The target is an HTH arsR-type domain-containing protein from Campylobacterales.

Target sequence: MEKTKIQPKDYLRAISALNDETRVLILRFLQEYGESCVCDLELSLGMLQSRLSRHLKILMEAGYLEKERKGVWSHYYIAPQDWFREKALENIKMVDVKIPPQQKACPS

Starting nanobody, numbered sequentially: QVQLQESGGGLVQAGGSLRLSCAASGSSIRDYLAGWYRQAPGKQREFVAISMRGVSNYAGSVKGRFTISRDNAKNTVYLQMNSLEPEDTAVYYCNVRQDDDEYWGQGTQVTVSA

The two are predicted to dock like this:
Amino acid sequence: MEKTKIQPKDYLRAISALNDETRVLILRFLQEYGESCVCDLELSLGMLQSRLSRHLKILMEAGYLEKERKGVWSHYYIAPQDWFREKALENIKMVDVKIPPQQKACPS
Amino acid sequence: QVQLQESGGGLVQAGGSLRLSCAASGSSIRDYLAGWYRQAPGKQREFVAISMRGVSNYAGSVKGRFTISRDNAKNTVYLQMNSLEPEDTAVYYCNVRQDDDEYWGQGTQVTVSA
Repeated sequence: MEKTKIQPKDYLRAISALNDETRVLILRFLQEYGESCVCDLELSLGMLQSRLSRHLKILMEAGYLEKERKGVWSHYYIAPQDWFREKALENIKMVDVKIPPQQKACPS
Repeated sequence: QVQLQESGGGLVQAGGSLRLSCAASGSSIRDYLAGWYRQAPGKQREFVAISMRGVSNYAGSVKGRFTISRDNAKNTVYLQMNSLEPEDTAVYYCNVRQDDDEYWGQGTQVTVSA
């Protein structure tokens, strides 16, 4: 697989999205449990307030997540846009975070 | 549109109990993530409890003492608060949300005296 250069503005966007404890926890949760709806993320993480959607939007716009609307809930999943983000996500696995148990209540 | 009205607050001595109610009107909140939050004077609003479809989670400081529940027939969310401590003194807010659709009540005061 060939490494491609990343533009400076895109690099800063990609890195800045990772400079937040909540966003790191969200990424690690999604790496562990896969696609999750916003309801299940709130229930599982417990400490997130009504602003979880803002963090998810930042991660999606930075090229780490994609979303799919299923009924009345959005579902988010890991989807790195390029090789750089794929490697950044691999590095995130090294971060020592306590990942809470998954709780599922979202209607299918 | 959903409108939320909290009730059940008041003054109680330490060790006592209160039950807060959050009556929803306008639309059913059955498929909303329901929650309780609180704000003490001079502090930021903090998470207390959330629930959806029989699954719940709690802030560590209230776990084992507080219970969130629902009555879908009455379109109402409850917070049972037992073993109250002075540190639980705050305005308590009800919240329901569904994706980007979010509503708050106006709050109810809970005061726990030593």

All structures here are modeled, so every effect on binding is a prediction rather than a measurement.

## Design 1

With L33→E/R97→L in the nanobody, predicted affinity falls. Originally, CDR1's L33 rests against target E42 and L43, while CDR3's R97 forms a salt bridge with E42. The variant has no reliable pose, but placing a carboxylate near E42 while removing its positive partner plausibly causes repulsion.

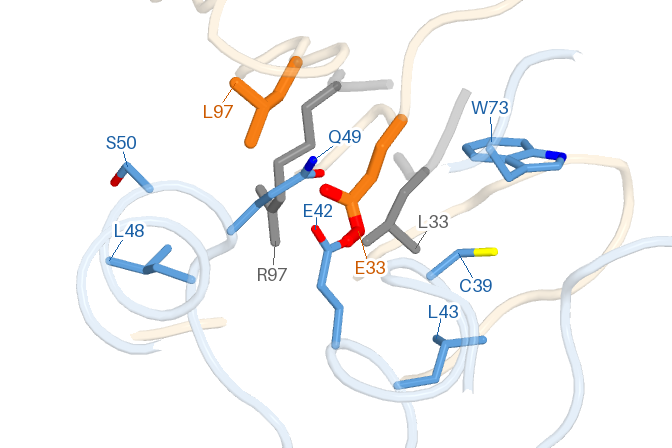
L33→E/R97→L near target E42 and L43, with old side chains gray, new ones orange and target residues blue. Dashes in these pictures mark polar contacts in a single prediction; a bond that most other predictions lack is treated as absent in the text.

## Design 2

I50→L/D99→E leaves predicted affinity about level. In CDR2, L50 keeps isoleucine's contacts with target E42 and L43. In CDR3, E99 retains the hydrogen bonds to target S74 and gains contact with W73. It loses the salt bridge to target R69, but binder D100 takes that over, perhaps compensating.

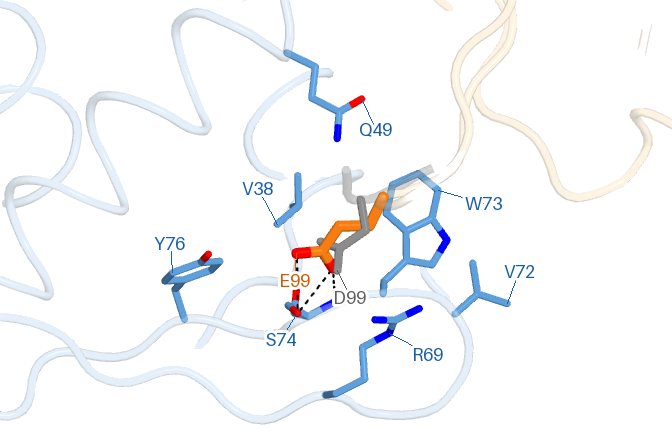
D99→E beside target R69, W73 and S74.

## Design 3

L33→I/I50→F is predicted to impair binding. Both original side chains lie against target E42 and L43, and the variant cannot be placed with confidence. Both replacements are hydrophobic, so shape may be the problem: earlier branching at 33, or a bulky ring at 50.

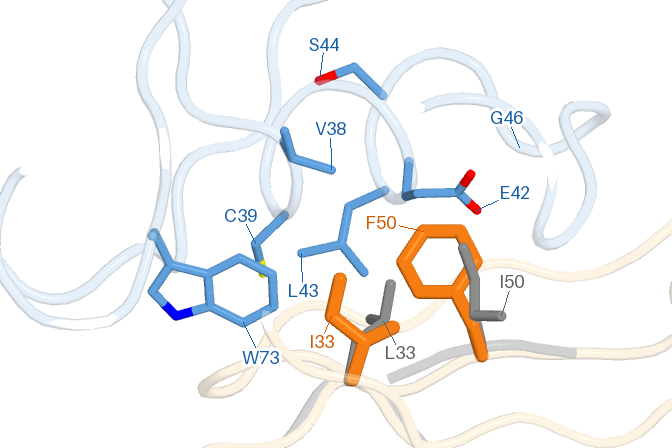
L33→I/I50→F overlaid on the earlier pose, near target E42 and L43.

## Design 4

Predicted affinity falls with S51→V/R53→Y in CDR2. Binder S51 only grazes target L43, whereas R53 hydrogen-bonds to the backbone of target A105 and lies against A105 and P107. Tyrosine may not reproduce that arrangement, though the uncertain pose leaves either substitution suspect.

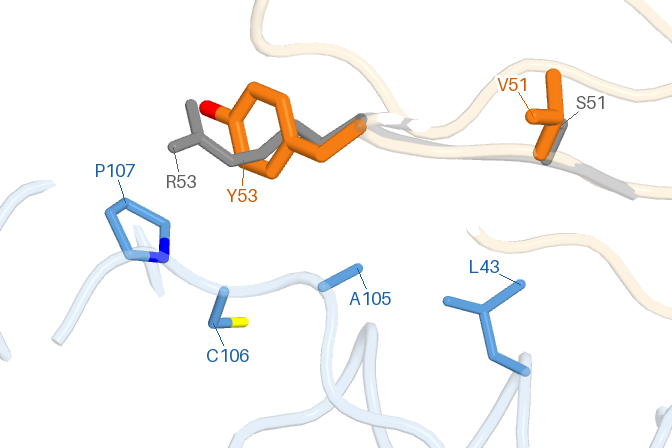
S51→V/R53→Y near target L43, A105 and P107.

## Design 5

V55→K/R97→A is predicted to improve binding and becomes the running best. CDR2's K55 keeps contact with target L43 and trades Q103 and A105 for a hydrogen bond to the K104 backbone. A97 gives up the salt bridge to target E42 and touches Q49.

Binder D99's backbone now hydrogen-bonds to target Q49, and framework W104 meets target L48. The small alanine may let CDR3 settle against this region, although neither substitution is tested alone.

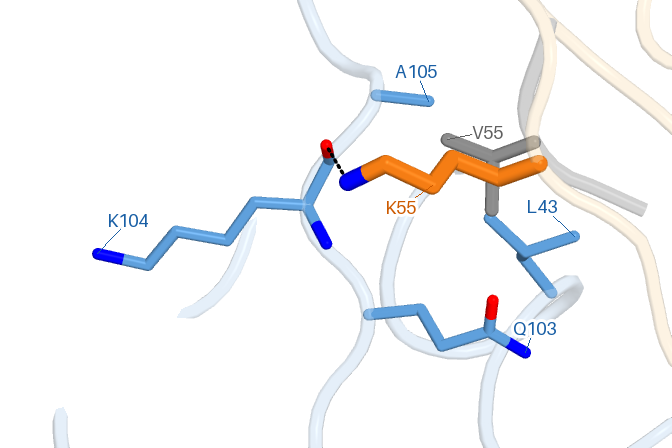
V55→K beside target L43, Q103, K104 and A105.

## Design 6

Q98→R/D100→G in CDR3 makes little predicted difference. R98 keeps contact with target W73, loses V72 and makes a backbone hydrogen bond to Q49, while binder D99 loses its own bond to Q49. That looks like an even exchange. Position 100 only brushes target Q49 either way.

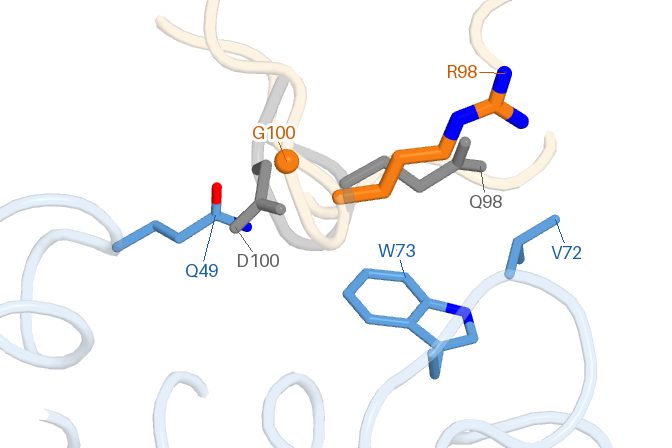
Q98→R/D100→G near target Q49, V72 and W73.

## Design 7

Predicted affinity rises with D99→E/D100→P, and both substitutions join the running best. E99 preserves the hydrogen bonds to target Q49 and S74. P100 makes little contact, but binder D101 gains a backbone hydrogen bond to target Q49. Proline may brace the loop in a useful shape, though the longer glutamate could also contribute.

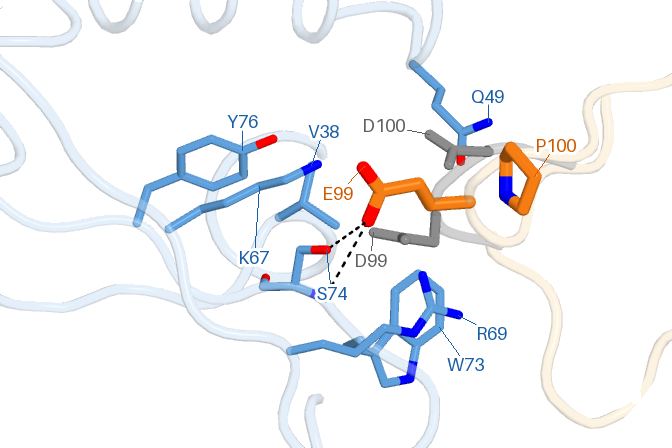
D99→E/D100→P near target Q49, W73 and S74.

## Design 8

I50→V/R53→F sends predicted affinity sharply down. The shorter V50 still touches target L43 but not E42, and F53 contacts target A105 and P107 as arginine does. Elsewhere, binder L33 loses target C39, and binder E99 loses its bond to the target's S74 backbone. These distant changes suggest a shifted fit without revealing which substitution causes it.

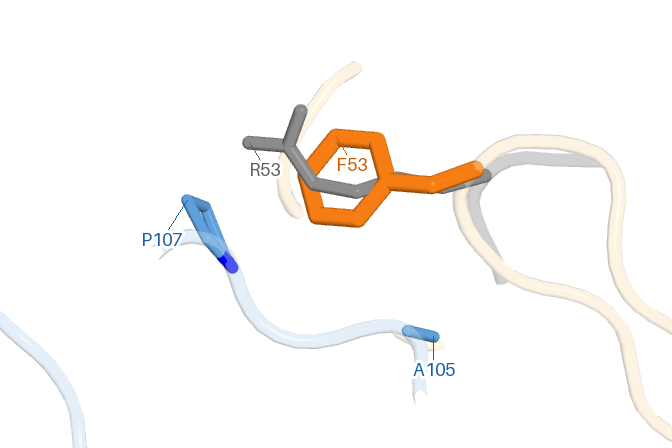
R53→F beside target A105 and P107.

## Design 9

A97→K/E99→T is predicted to impair binding severely, and no dependable pose emerges. In the running best, A97 touches target Q49 and E99 hydrogen-bonds to Q49 and S74. Lysine may crowd the loop, as the original arginine possibly does, while threonine may be too short to reach target S74.

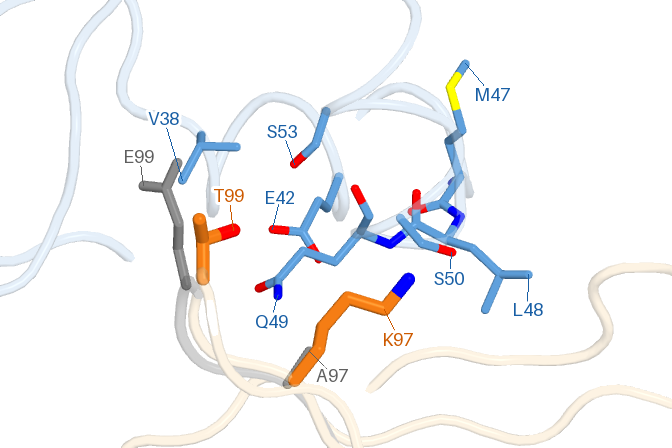
A97→K/E99→T overlaid on the earlier pose, near target E42, L48 and Q49.

## Design 10

With L33→H/K55→Y, predicted affinity falls steeply. The substitutions replace L33, against target C39 and E42, and K55, which touches target L43 and bonds to the K104 backbone. Rigid rings may fit these sites poorly, but the model is too uncertain to show how.

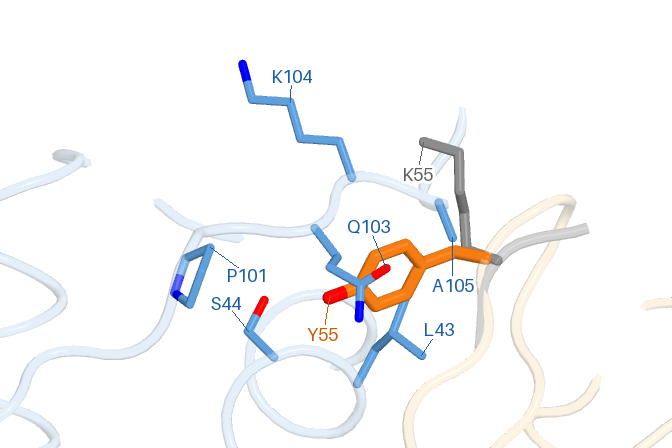
K55→Y overlaid on the earlier pose, near target L43 and K104.

## Design 11

R53→W/Q98→N brings a large fall in predicted affinity and an unresolved binding mode. Before the change, R53 lies along target A105 and P107, and Q98 against target V72 and W73. Another aromatic at 53 accompanies a loss, although shortening residue 98 could also matter.

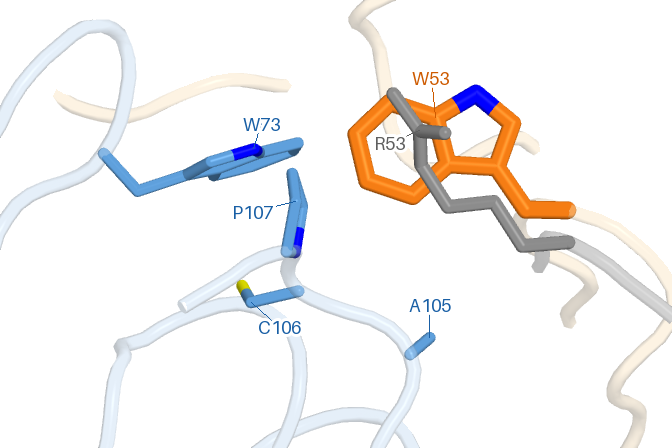
R53→W near target A105 and P107.

## Design 12

Binding is predicted to suffer greatly from L33→Y/E99→G, with no trustworthy pose. Tyrosine adds bulk where leucine meets target C39 and E42. Glycine removes the side chain that reaches target S74 and may loosen the backbone that bonds to Q49.

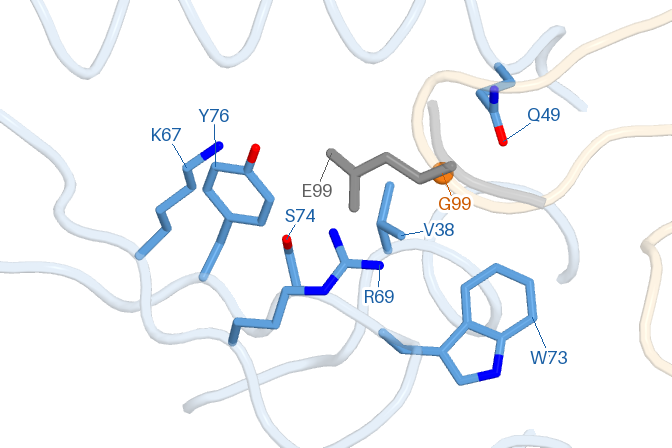
E99→G overlaid on the earlier pose, near target Q49 and S74.

## Design 13

Predicted affinity holds roughly steady with D31→S/D101→I. CDR1's position 31 remains at the fringe of target W73. I101 keeps the hydrogen bond to target Q49, consistent with a bond made by the binder's backbone. Binder E102 loses its hydrogen bond to target S50 at no evident net cost.

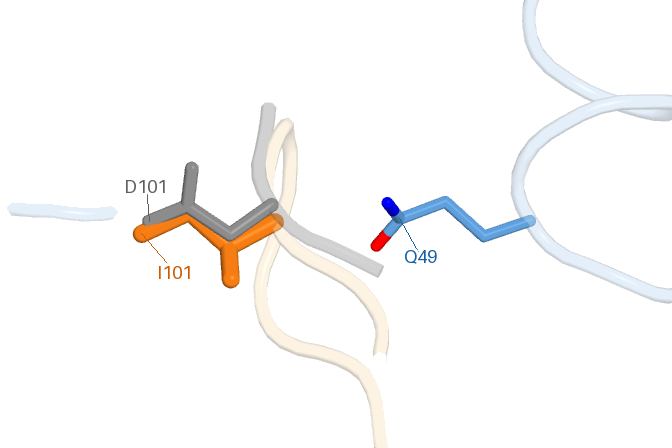
D101→I beside target Q49.

## Design 14

D31→L/E102→I is predicted to impair binding heavily, leaving the pose in doubt. Binder D31 only skims target W73, and CDR3's E102 hydrogen-bonds to target S50. Design 13 loses that bond harmlessly, so the contacts do not explain this drop.

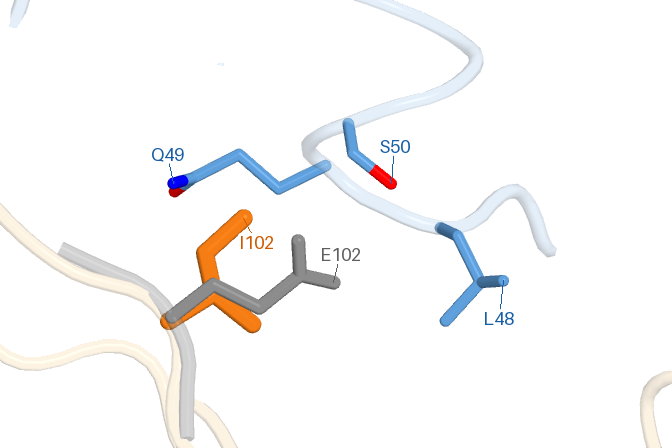
E102→I overlaid on the earlier pose, near target Q49 and S50.

## Design 15

With I50→L/K55→V, predicted affinity rises, giving a new running best. L50 keeps target L43 and exchanges E42 for G46. The restored V55 touches target L43 and A105, giving up the bond to K104. Hydrogen bonds from binder S56 to target Q103 and binder N57 to target S44 also disappear.

Better nonpolar fit around target L43 may outweigh those losses. Since I50→L also appears in the neutral design 2, its effect may depend on the accompanying residues.

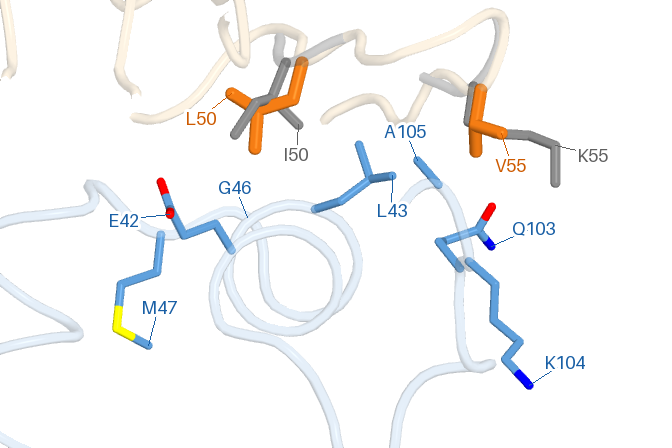
I50→L/K55→V near target L43, G46 and A105.

## Design 16

L33→R/L50→D lowers predicted affinity drastically, and the model finds no convincing pose. The leucines cover target C39 and E42, and L43 and G46, respectively. Burying charges there is probably costly, even with target E42 as a possible partner for arginine.

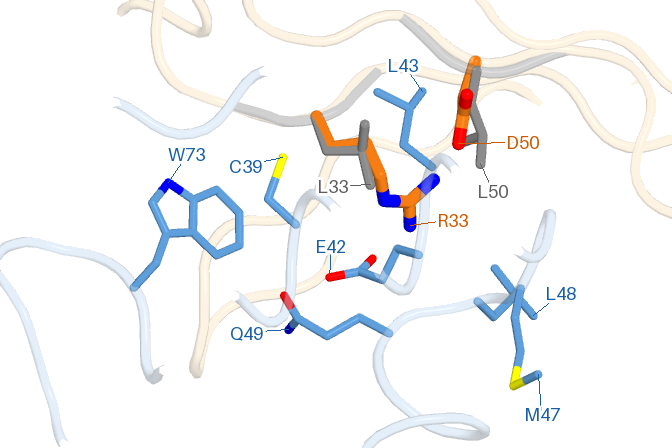
L33→R/L50→D overlaid on the earlier pose, near target C39, E42 and L43.

## What the target wants

Design 15 is the overall best, carrying I50→L/R97→A/D99→E/D100→P. Its predicted binding is far better than the start's, with moderate confidence in the modeled interface.

Final sequence: QVQLQESGGGLVQAGGSLRLSCAASGSSIRDYLAGWYRQAPGKQREFVALSMRGVSNYAGSVKGRFTISRDNAKNTVYLQMNSLEPEDTAVYYCNVAQEPDEYWGQGTQVTVSA

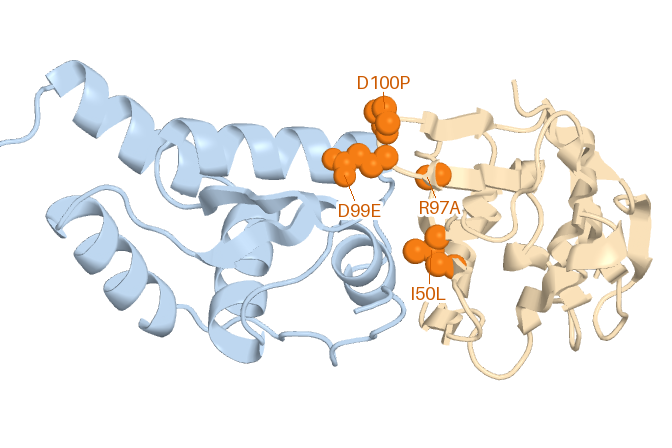
The final complex, with the target pale blue, the binder pale orange and side chains that differ from the start as orange spheres.

The predictions favor medium-sized aliphatic side chains over the target's C39–L43 helix and nearby G46: binder L33, L50 and V55, supported by M52. Binder R53 lies along target A105 and P107, while framework Y37 and W104 meet target L48.

In CDR3, they favor a small residue at 97, a carboxylate at 99 to hydrogen-bond with target S74, and proline at 100, with backbone bonds from 99 and 101 to target Q49. Binder Q98 covers target V72 and W73. The starting salt bridges to target E42 and R69 appear dispensable.

The predictions argue against replacing binder L33, putting charge or a ring at 50, aromatics at 53, threonine or glycine at 99, and aliphatic residues at 31 and 102 together. Every substitution comes paired with another, so these position-level preferences remain inferences.